Client: How does a small helical binder cover a site where aromatic rings and methionines lie among charged side chains? The target is a putative restriction endonuclease domain-containing protein from Paraburkholderia.

Target sequence: MKTQNLPGPDRLLTVWQKVTGNAASDGRGGYEIDPLGRVIAHRRVCPWHQFLVTDMFCQLASQLGPRVAMRQPVTTRSFGIRIADVVWMPEEKWPEIDSNAPLPSVPDLCIEVLADDNDADQVERKADAYLNSGAQEVIIVGPLGKVEFRGLDGPRASSLFRVTLEPDPMFFAWA

Starting 80-residue binder: SVLEKGKEILDRLKKKMQNGEELTEEDRKEALEIQKELLDEIKKELPKEIIEYIEKQENPFFAVGSLYFLVEMMEMAEEN

In silico complex, binder last:
């Protein structure tokens, strides 16, 4: 018999709203909520991570159109509320009202940028959670610019959405 | 504050991108001014090569967005 004590999505949303409501009005939170409802504060990341995330955002938008979001809170089925580095889904799936609230499921395509090798296990768990929560593909960008495509069926040689990402080599000349 | 200005322009640029709207000259000028203000907040923490890379970017959302989130993260770290 499996335990059924994990909070449901509405409880986690309530925690998220409370934490973001305590932040300044300009804070998008930067907080994640684990499956037990515990708040995870932003980890310190190097500037290179943010630049790489922004680079991936711009490349994705140029290929799939402008309905792309950066640092998007999403609701997973079993891994809490997480912040995906970049997300895309077809225009019709986006809420009509623009808000900073977590999406109720994970968009079709997610990109996760690995900050360093020590984050690999966490990024793998996020990718699995996203694929189990609505995503059709997760693209993982490693710290040396390696681009991997992941589906529920496992690794893929190329993108389901025919996306090609070419991380700028400048971001790796400094590592 | 510079973060309030940054958030406002980023939200505007994002909405225009999402709606397929072109950026006006006024948008680009405002974004460049905010980019300079954000950069002034953080340039002591950045390598010169990164500053030059940011200043070459023609996409104002990339330049302001990257700097905005970096400044935000630094201010959050100082509060903790």
């Amino acid at each position: 018999m499996k335990t059924q004590n994990l909070p449901g999505p509405d409880r986690l949303l309530t925690v998220w709203q409370k934490v973001t409501g305590n932040a300044a009005s300009d804070g998008r939170g930067g907080y994640e909520i684990d499956p037990l409802g515990r708040v995870i504060a932003h980890r310190r990341v190097c500037p290179w991570h943010q630049f790489l995330v922004t680079d991936m955002f711009c490349q994705l938008a140029s290929q799939l159109g402008p309905r792309v979001a950066m640092r998007q809170p999403v609701t997973t089925r079993s891994f809490g509320i997480r912040i995906a580095d970049v997300v895309w889904m077809p225009e019709e799936k986006w809420p009509e009202i623009d808000s900073n609230a977590p999406l109720p499921s994970v968009p079709d395509l997610c990109i996760e940028v690995l900050a360093d090798d020590n984050d690999a296990d966490q990024v793998e768990r996020k990718a699995d959670a996203y694929l189990n929560s609505g995503a059709q593909e997760v693209i993982i960008v490693g710290p040396l610019g390696k681009v991997e495509f992941r589906g529920l069926d496992g690794p893929r040689a190329s993108s389901l959405f025919r996306v090609t990402l070419e991380p700028d080599p400048m971001f790796f000349a400094w590592a | 504050s510079v973060l309030e200005k940054g958030k406002e322009i980023l939200d505007r640029l994002k909405k225009k991108m999402q709606n397929g709207e072109e950026l006006t000259e006024e948008d680009r000028k405002e974004a460049l001014e905010i980019q300079k203000e954000l950069l002034d907040e953080i340039k002591k923490e950045l390598p010169k090569e990164i500053i030059e890379y940011i200043e070459k970017q023609e996409n104002p959302f990339f330049a302001v967005g990257s700097l905005y989130f970096l400044v935000e993260m630094m201010e959050m770290a100082e509060e903790n």

Consultant: It has to bury nonpolar surface while leaving charges with water or a partner. The site includes the target's Trp48, Phe51, Phe57 and Met70, along with Arg28, Asp55 and Asp168. All the complexes here are models, and the outcomes are predictions drawn from them, not measurements.

Client: What happens with Pro47 to Val, in a binder loop?

Consultant: It ranks worse than the start. The proline only grazes the target's Trp48 and Trp174, yet with valine the binder cannot be placed reliably. Proline restricts the backbone, so it may help shape the loop.

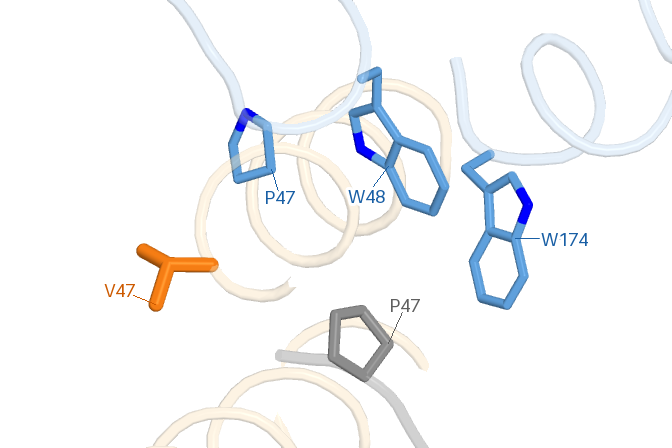
Binder Pro47 to Val is overlaid on the earlier pose, with the old side chain gray, the new one orange, and target Pro47, Trp48 and Trp174 blue. Each close-up shows one of several predicted models, with close polar atoms joined by dashes; the description keeps to bonds found in a majority of the models.

Client: And Phe69 to Met with Glu72 to Arg, both in helix 4?

Consultant: That design scores below the start. Phe69 rests against the target's Gln50, Met70 and Arg71, while Glu72 brushes Gly27 and Arg28. The variant has no dependable pose. Losing the ring or bringing a positive charge near the target's arginines could each be responsible.

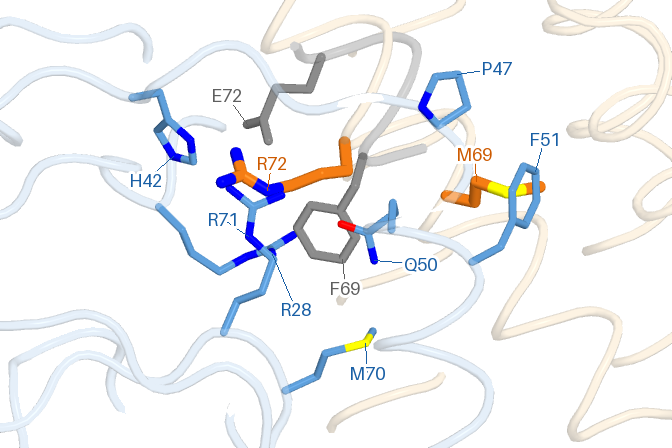
Phe69 to Met and Glu72 to Arg are overlaid on the earlier pose, near target Arg28, Gln50, Met70 and Arg71.

Client: What about Phe69 to Asn alone?

Consultant: It is disfavored by the calculation, and its placement is uncertain. This substitution isolates position 69, suggesting that a small polar amide cannot replace a broad ring against the target's Met70 and the carbon stems of Gln50 and Arg71.

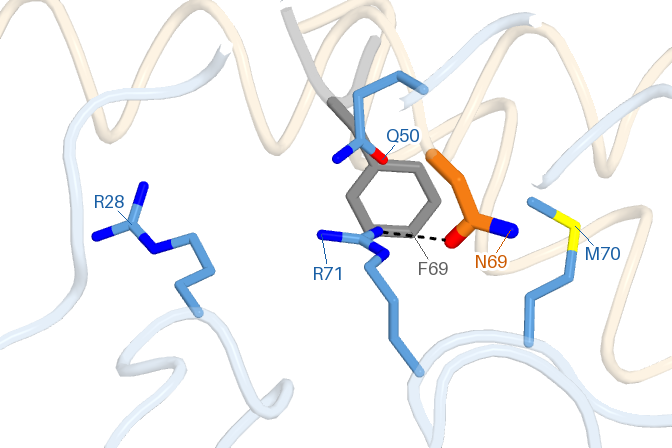
Phe69 to Asn is shown with target Arg28, Gln50, Met70 and Arg71.

Client: How about Met17 to Arg in helix 1, with Glu49 to Lys in helix 3?

Consultant: The pair ranks lower, so the start remains the best design so far. Met17 lies against the target's Phe57, and Glu49 against its Trp174. One substitution charges a nonpolar contact and the other reverses a charge. Either could hurt, and there is no trustworthy new pose to inspect.

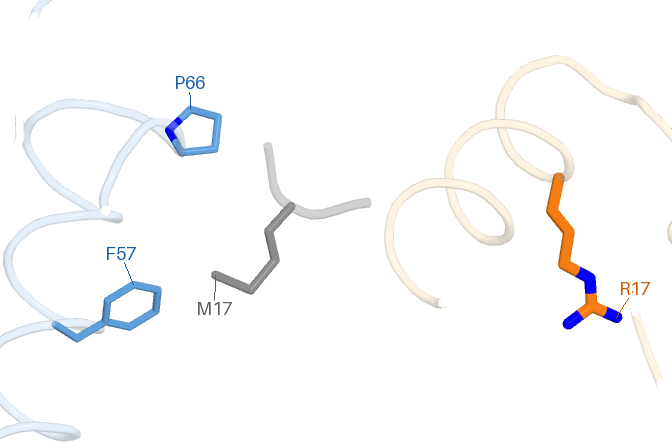
Met17 to Arg is overlaid on the earlier pose, beside target Phe57 and Pro66.

Client: What do Phe62 to Trp and Met76 to Trp do in helix 4?

Consultant: They rank far better, and both are carried forward. Phe62 meets the target's Thr54, Asp55 and Cys58; Trp62 meets Phe51, Thr54 and Cys58. Met76 has only glancing contacts, and Trp76 has no steady one. The binder also shifts: Met17 reaches target Pro66, and Gln18 and Asn19 gain backbone hydrogen bonds to target Arg67, while helix 4 loses some contacts, including Ser66's hydrogen bond to target Thr54. The larger ring reaching Phe51 is a plausible cause, but neither substitution is isolated.

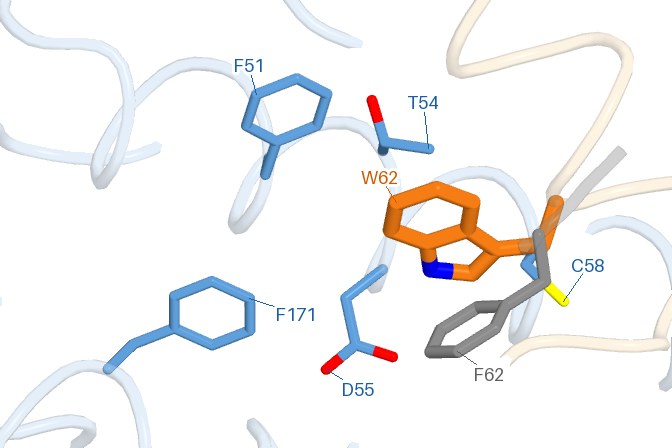
Phe62 to Trp is shown with target Phe51, Thr54, Asp55 and Cys58.

Client: Building on that, what about Phe61 to Ser in the same helix?

Consultant: It scores far below the best design so far. Phe61 covers the target's Cys58, Ala61 and Ser62, and with serine no reliable pose emerges. Those small target residues probably need a large nonpolar partner to reach and bury them.

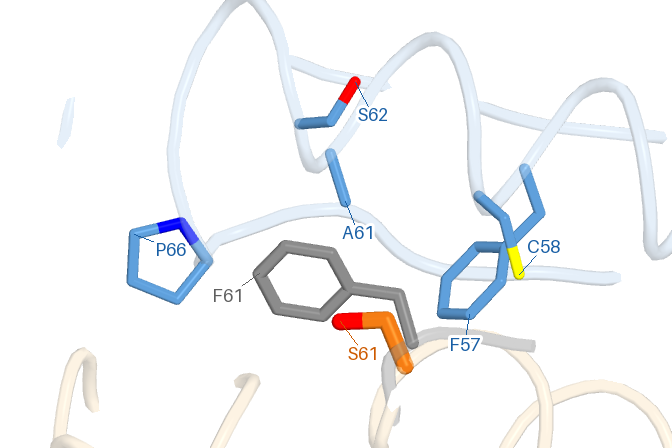
Phe61 to Ser is shown with target Phe57, Cys58, Ala61 and Ser62.

Client: And Gly20 to Asp in a loop, with Asn80 to Leu at the binder's end?

Consultant: This ranks worse. Gly20 skims the target's Pro66 and Arg67, whereas Asp20 holds no contact. Leu80 finds target Arg43, where Asn80 has no steady partner. However, the pose moves and both backbone hydrogen bonds to Arg67 disappear. Glycine may permit a turn that supports them, though the leucine could also drive the shift.

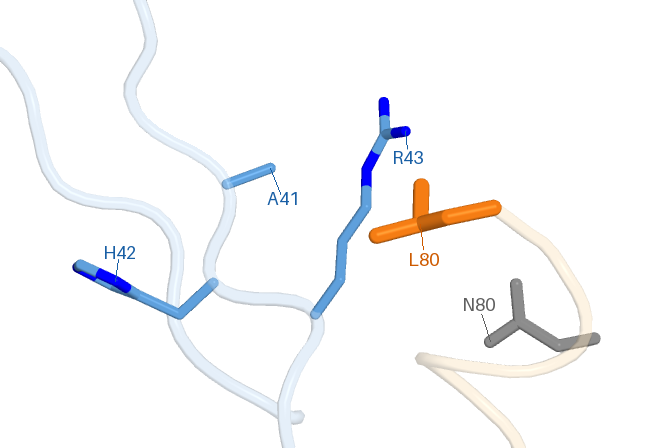
Asn80 to Leu is shown near target Ala41, His42 and Arg43, with the old binder overlaid on the new pose.

Client: What does Gln18 to Ile do in helix 1?

Consultant: It is predicted to be advantageous and joins the two tryptophans in the best design so far. Both residues make a backbone hydrogen bond to the target's Arg67 and lean on its Trp94. Elsewhere, binder Lys7 gains contact with target Arg28. With the local partners unchanged, the likely explanation is that a hydrocarbon side chain suits the Trp94 ring better than an amide does.

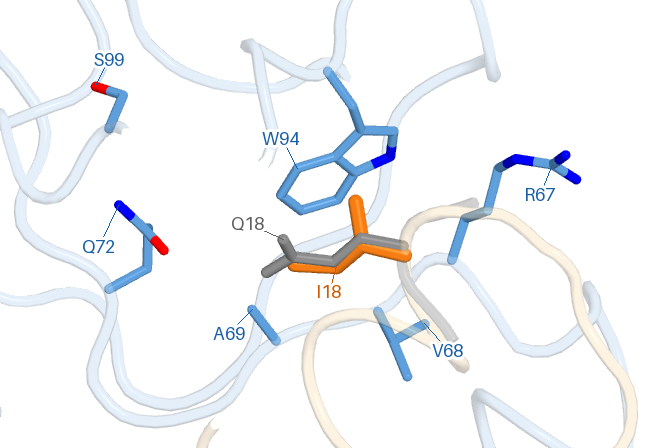
Gln18 to Ile is shown with target Arg67, Val68 and Trp94.

Client: How does Lys7 to Asp in helix 1 fare alongside Glu49 to Lys?

Consultant: It ranks far lower. Asp7 keeps the contact with the target's Arg28 and adds a salt bridge, but binder Asp11 loses its own bridge to that arginine. Lys49 leaves target Trp174 and only brushes Met170. As the pose shifts, binder Met17 and Leu46 lose target Pro66 and Pro47, respectively. The new charge pair seems merely to replace an old one while packing suffers.

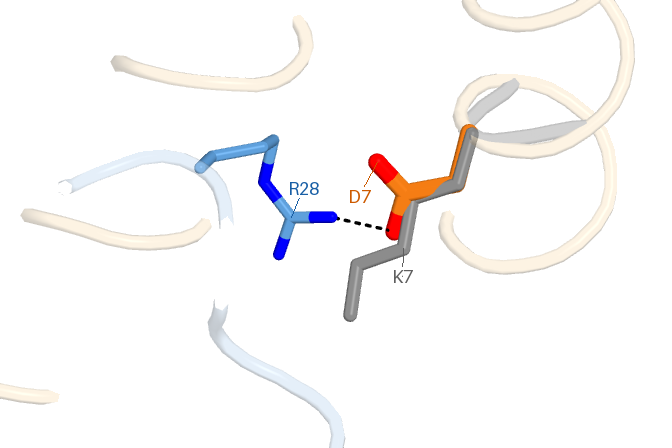
Lys7 to Asp is shown beside target Arg28, with the old binder overlaid on the new pose.

Client: What about Met17 to Ser, with Glu79 to Asp in helix 4?

Consultant: That is predicted to be very damaging. Met17 nestles against the target's Phe57 and Pro66, whereas serine offers a hydrogen bond to the Pro66 backbone. Position 79, previously without a steady partner, forms a salt bridge with target Arg28, but binder Lys7 and Asp11 lose that residue. The new polar contacts apparently fail to repay what is lost.

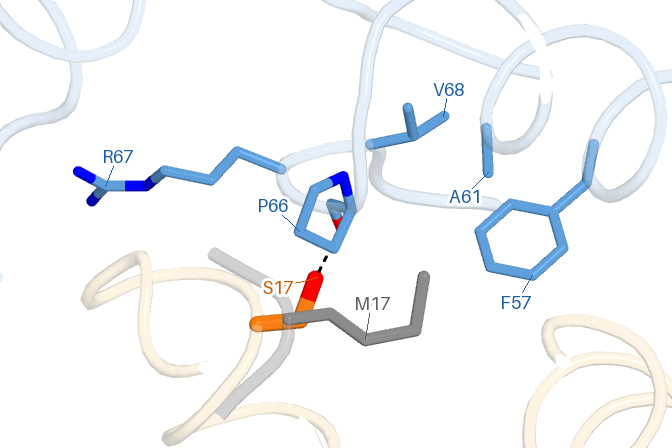
Met17 to Ser is shown with target Phe57, Pro66 and Arg67.

Client: And the binder's Pro47 to Tyr, with Ile54 to Leu in helix 3?

Consultant: The design ranks far worse and cannot be positioned with confidence. In the best design so far, that proline sits against the target's Trp48, and Ile54 against its Phe51. The result fits a role for proline in loop shape, as with valine, but leucine's different branching could also spoil the fit.

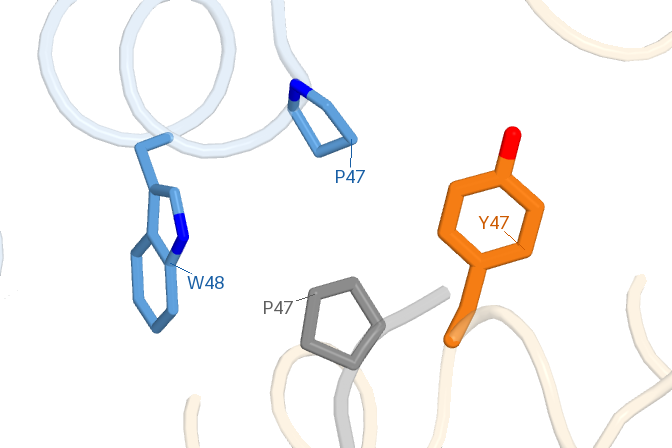
Binder Pro47 to Tyr is overlaid on the earlier pose, beside target Pro47 and Trp48.

Client: What of Ile50 to Glu in helix 3, with Gly65 to Val in helix 4?

Consultant: The calculation strongly disfavors it and gives no convincing pose. Ile50 contacts the target's Trp48 and Phe51, where burying a carboxylate should be costly. Gly65 lightly touches the target's Thr54, Phe57 and Met70, and there may be no room for valine. The two effects cannot be separated.

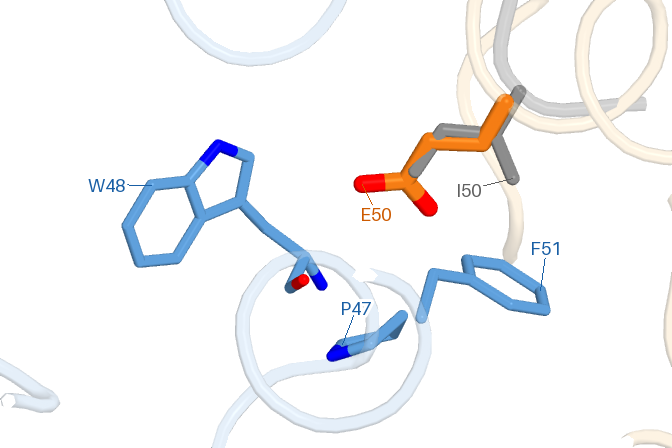
Ile50 to Glu is shown with target Pro47, Trp48 and Phe51.

Client: How does Lys14 to Gln do in helix 1?

Consultant: It scores below the best design so far. A faint contact with the target's Gln72 gives way to one with Met70. Binder Ile18 and Tyr53 gain packing, while Leu46 loses target Pro47. These contacts do not clearly explain the result.

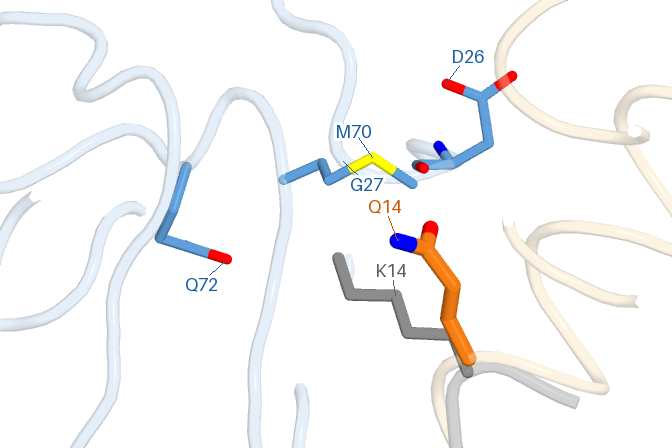
Lys14 to Gln is shown with target Asp26, Gly27, Met70 and Gln72.

Client: And Asn19 to Gly in helix 1, with Glu49 to Met?

Consultant: That ranks lower. Gly19 keeps the backbone hydrogen bond to the target's Arg67, and Met49 adds target Met170 and Phe171 to the existing Trp174 contact. However, binder Tyr53 loses its hydrogen bond to target Asp168. That loss, or glycine loosening the helix, may outweigh the extra packing.

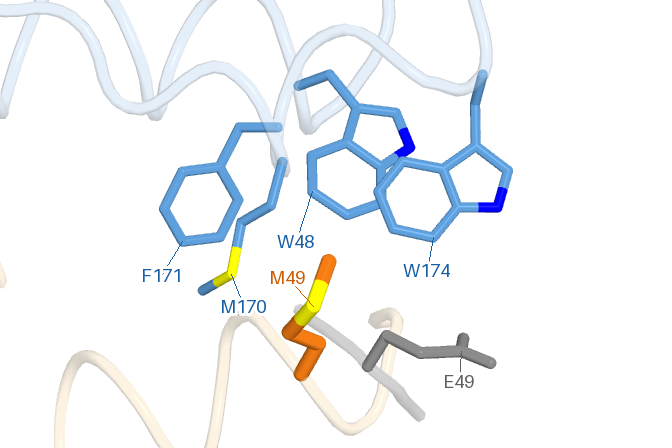
Glu49 to Met is shown with target Trp48, Met170, Phe171 and Trp174.

Client: What about Asn59 to Asp in the loop before helix 4, with Ala63 to Ile within that helix?

Consultant: The pair ranks higher and is kept. Asn59 only grazes the target's Cys58 and Ser62, whereas Asp59 settles against Cys58. Neither residue at binder position 63 has a steady target contact. Binder Trp62 gains a hydrogen bond to target Asp55 and Ile18 gains packing against Arg67, though Tyr53 loses target Met170. Aspartate may stabilize the start of the helix, or isoleucine may improve internal packing; neither can take sole credit.

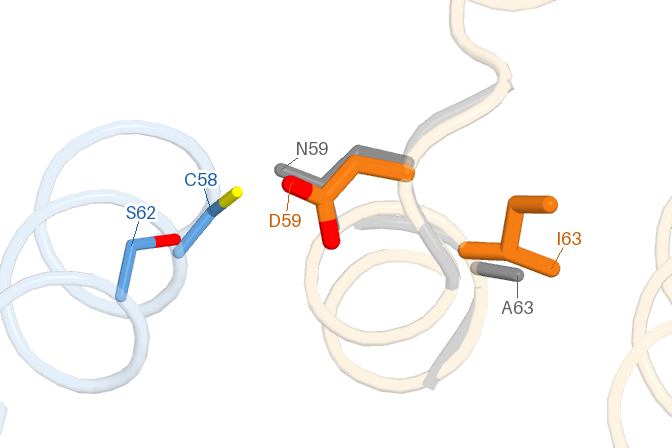
Asn59 to Asp and Ala63 to Ile are shown with target Cys58 and Ser62.

Client: Which design is best overall?

Consultant: The one combining Gln18 to Ile, Asn59 to Asp, Phe62 to Trp, Ala63 to Ile and Met76 to Trp. It scores far above the start, with a confidently predicted interface in which Trp76 now rests against the target's Arg44.

Final sequence: SVLEKGKEILDRLKKKMINGEELTEEDRKEALEIQKELLDEIKKELPKEIIEYIEKQEDPFWIVGSLYFLVEMMEWAEEN

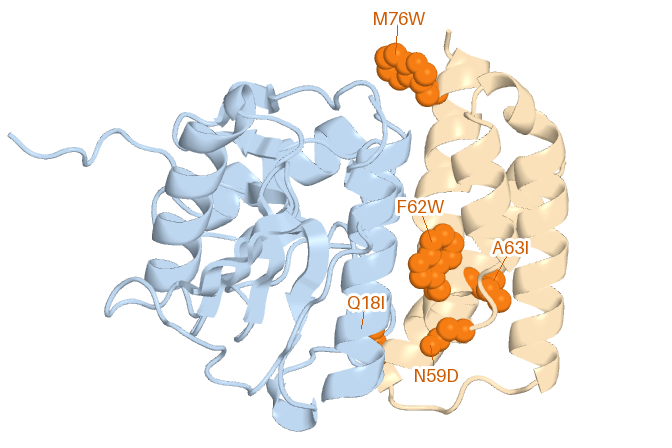
The whole final complex is shown with the target pale blue, the binder pale orange, and side chains that differ from the start as orange spheres.

Client: So what does this target want from a binder?

Consultant: The predictions favor broad nonpolar coverage supported by hydrogen bonds. Single substitutions give the clearest evidence: aromatic rings at binder positions 61 and 69, over the target's Cys58 and Met70; isoleucine at 18, against its Trp94; and proline at loop position 47.

Paired substitutions suggest, less directly, keeping binder Met17 against target Phe57 and Pro66, and binder Ile50, Ile54 and Trp62 around target Phe51, along with Asp59, Ile63 and Trp76. The favored design also has backbone hydrogen bonds from positions 18 and 19 to target Arg67, hydrogen bonds from Tyr53 and Trp62 to target Asp168 and Asp55, and a salt bridge from Asp11 to target Arg28.

The predictions disfavor small polar or charged residues at the nonpolar anchors, as well as the paired substitutions that remove binder Gly20, Glu49 or Gly65. They favor preserving the existing packing and hydrogen bonds over adding a salt bridge or an outlying contact at their expense.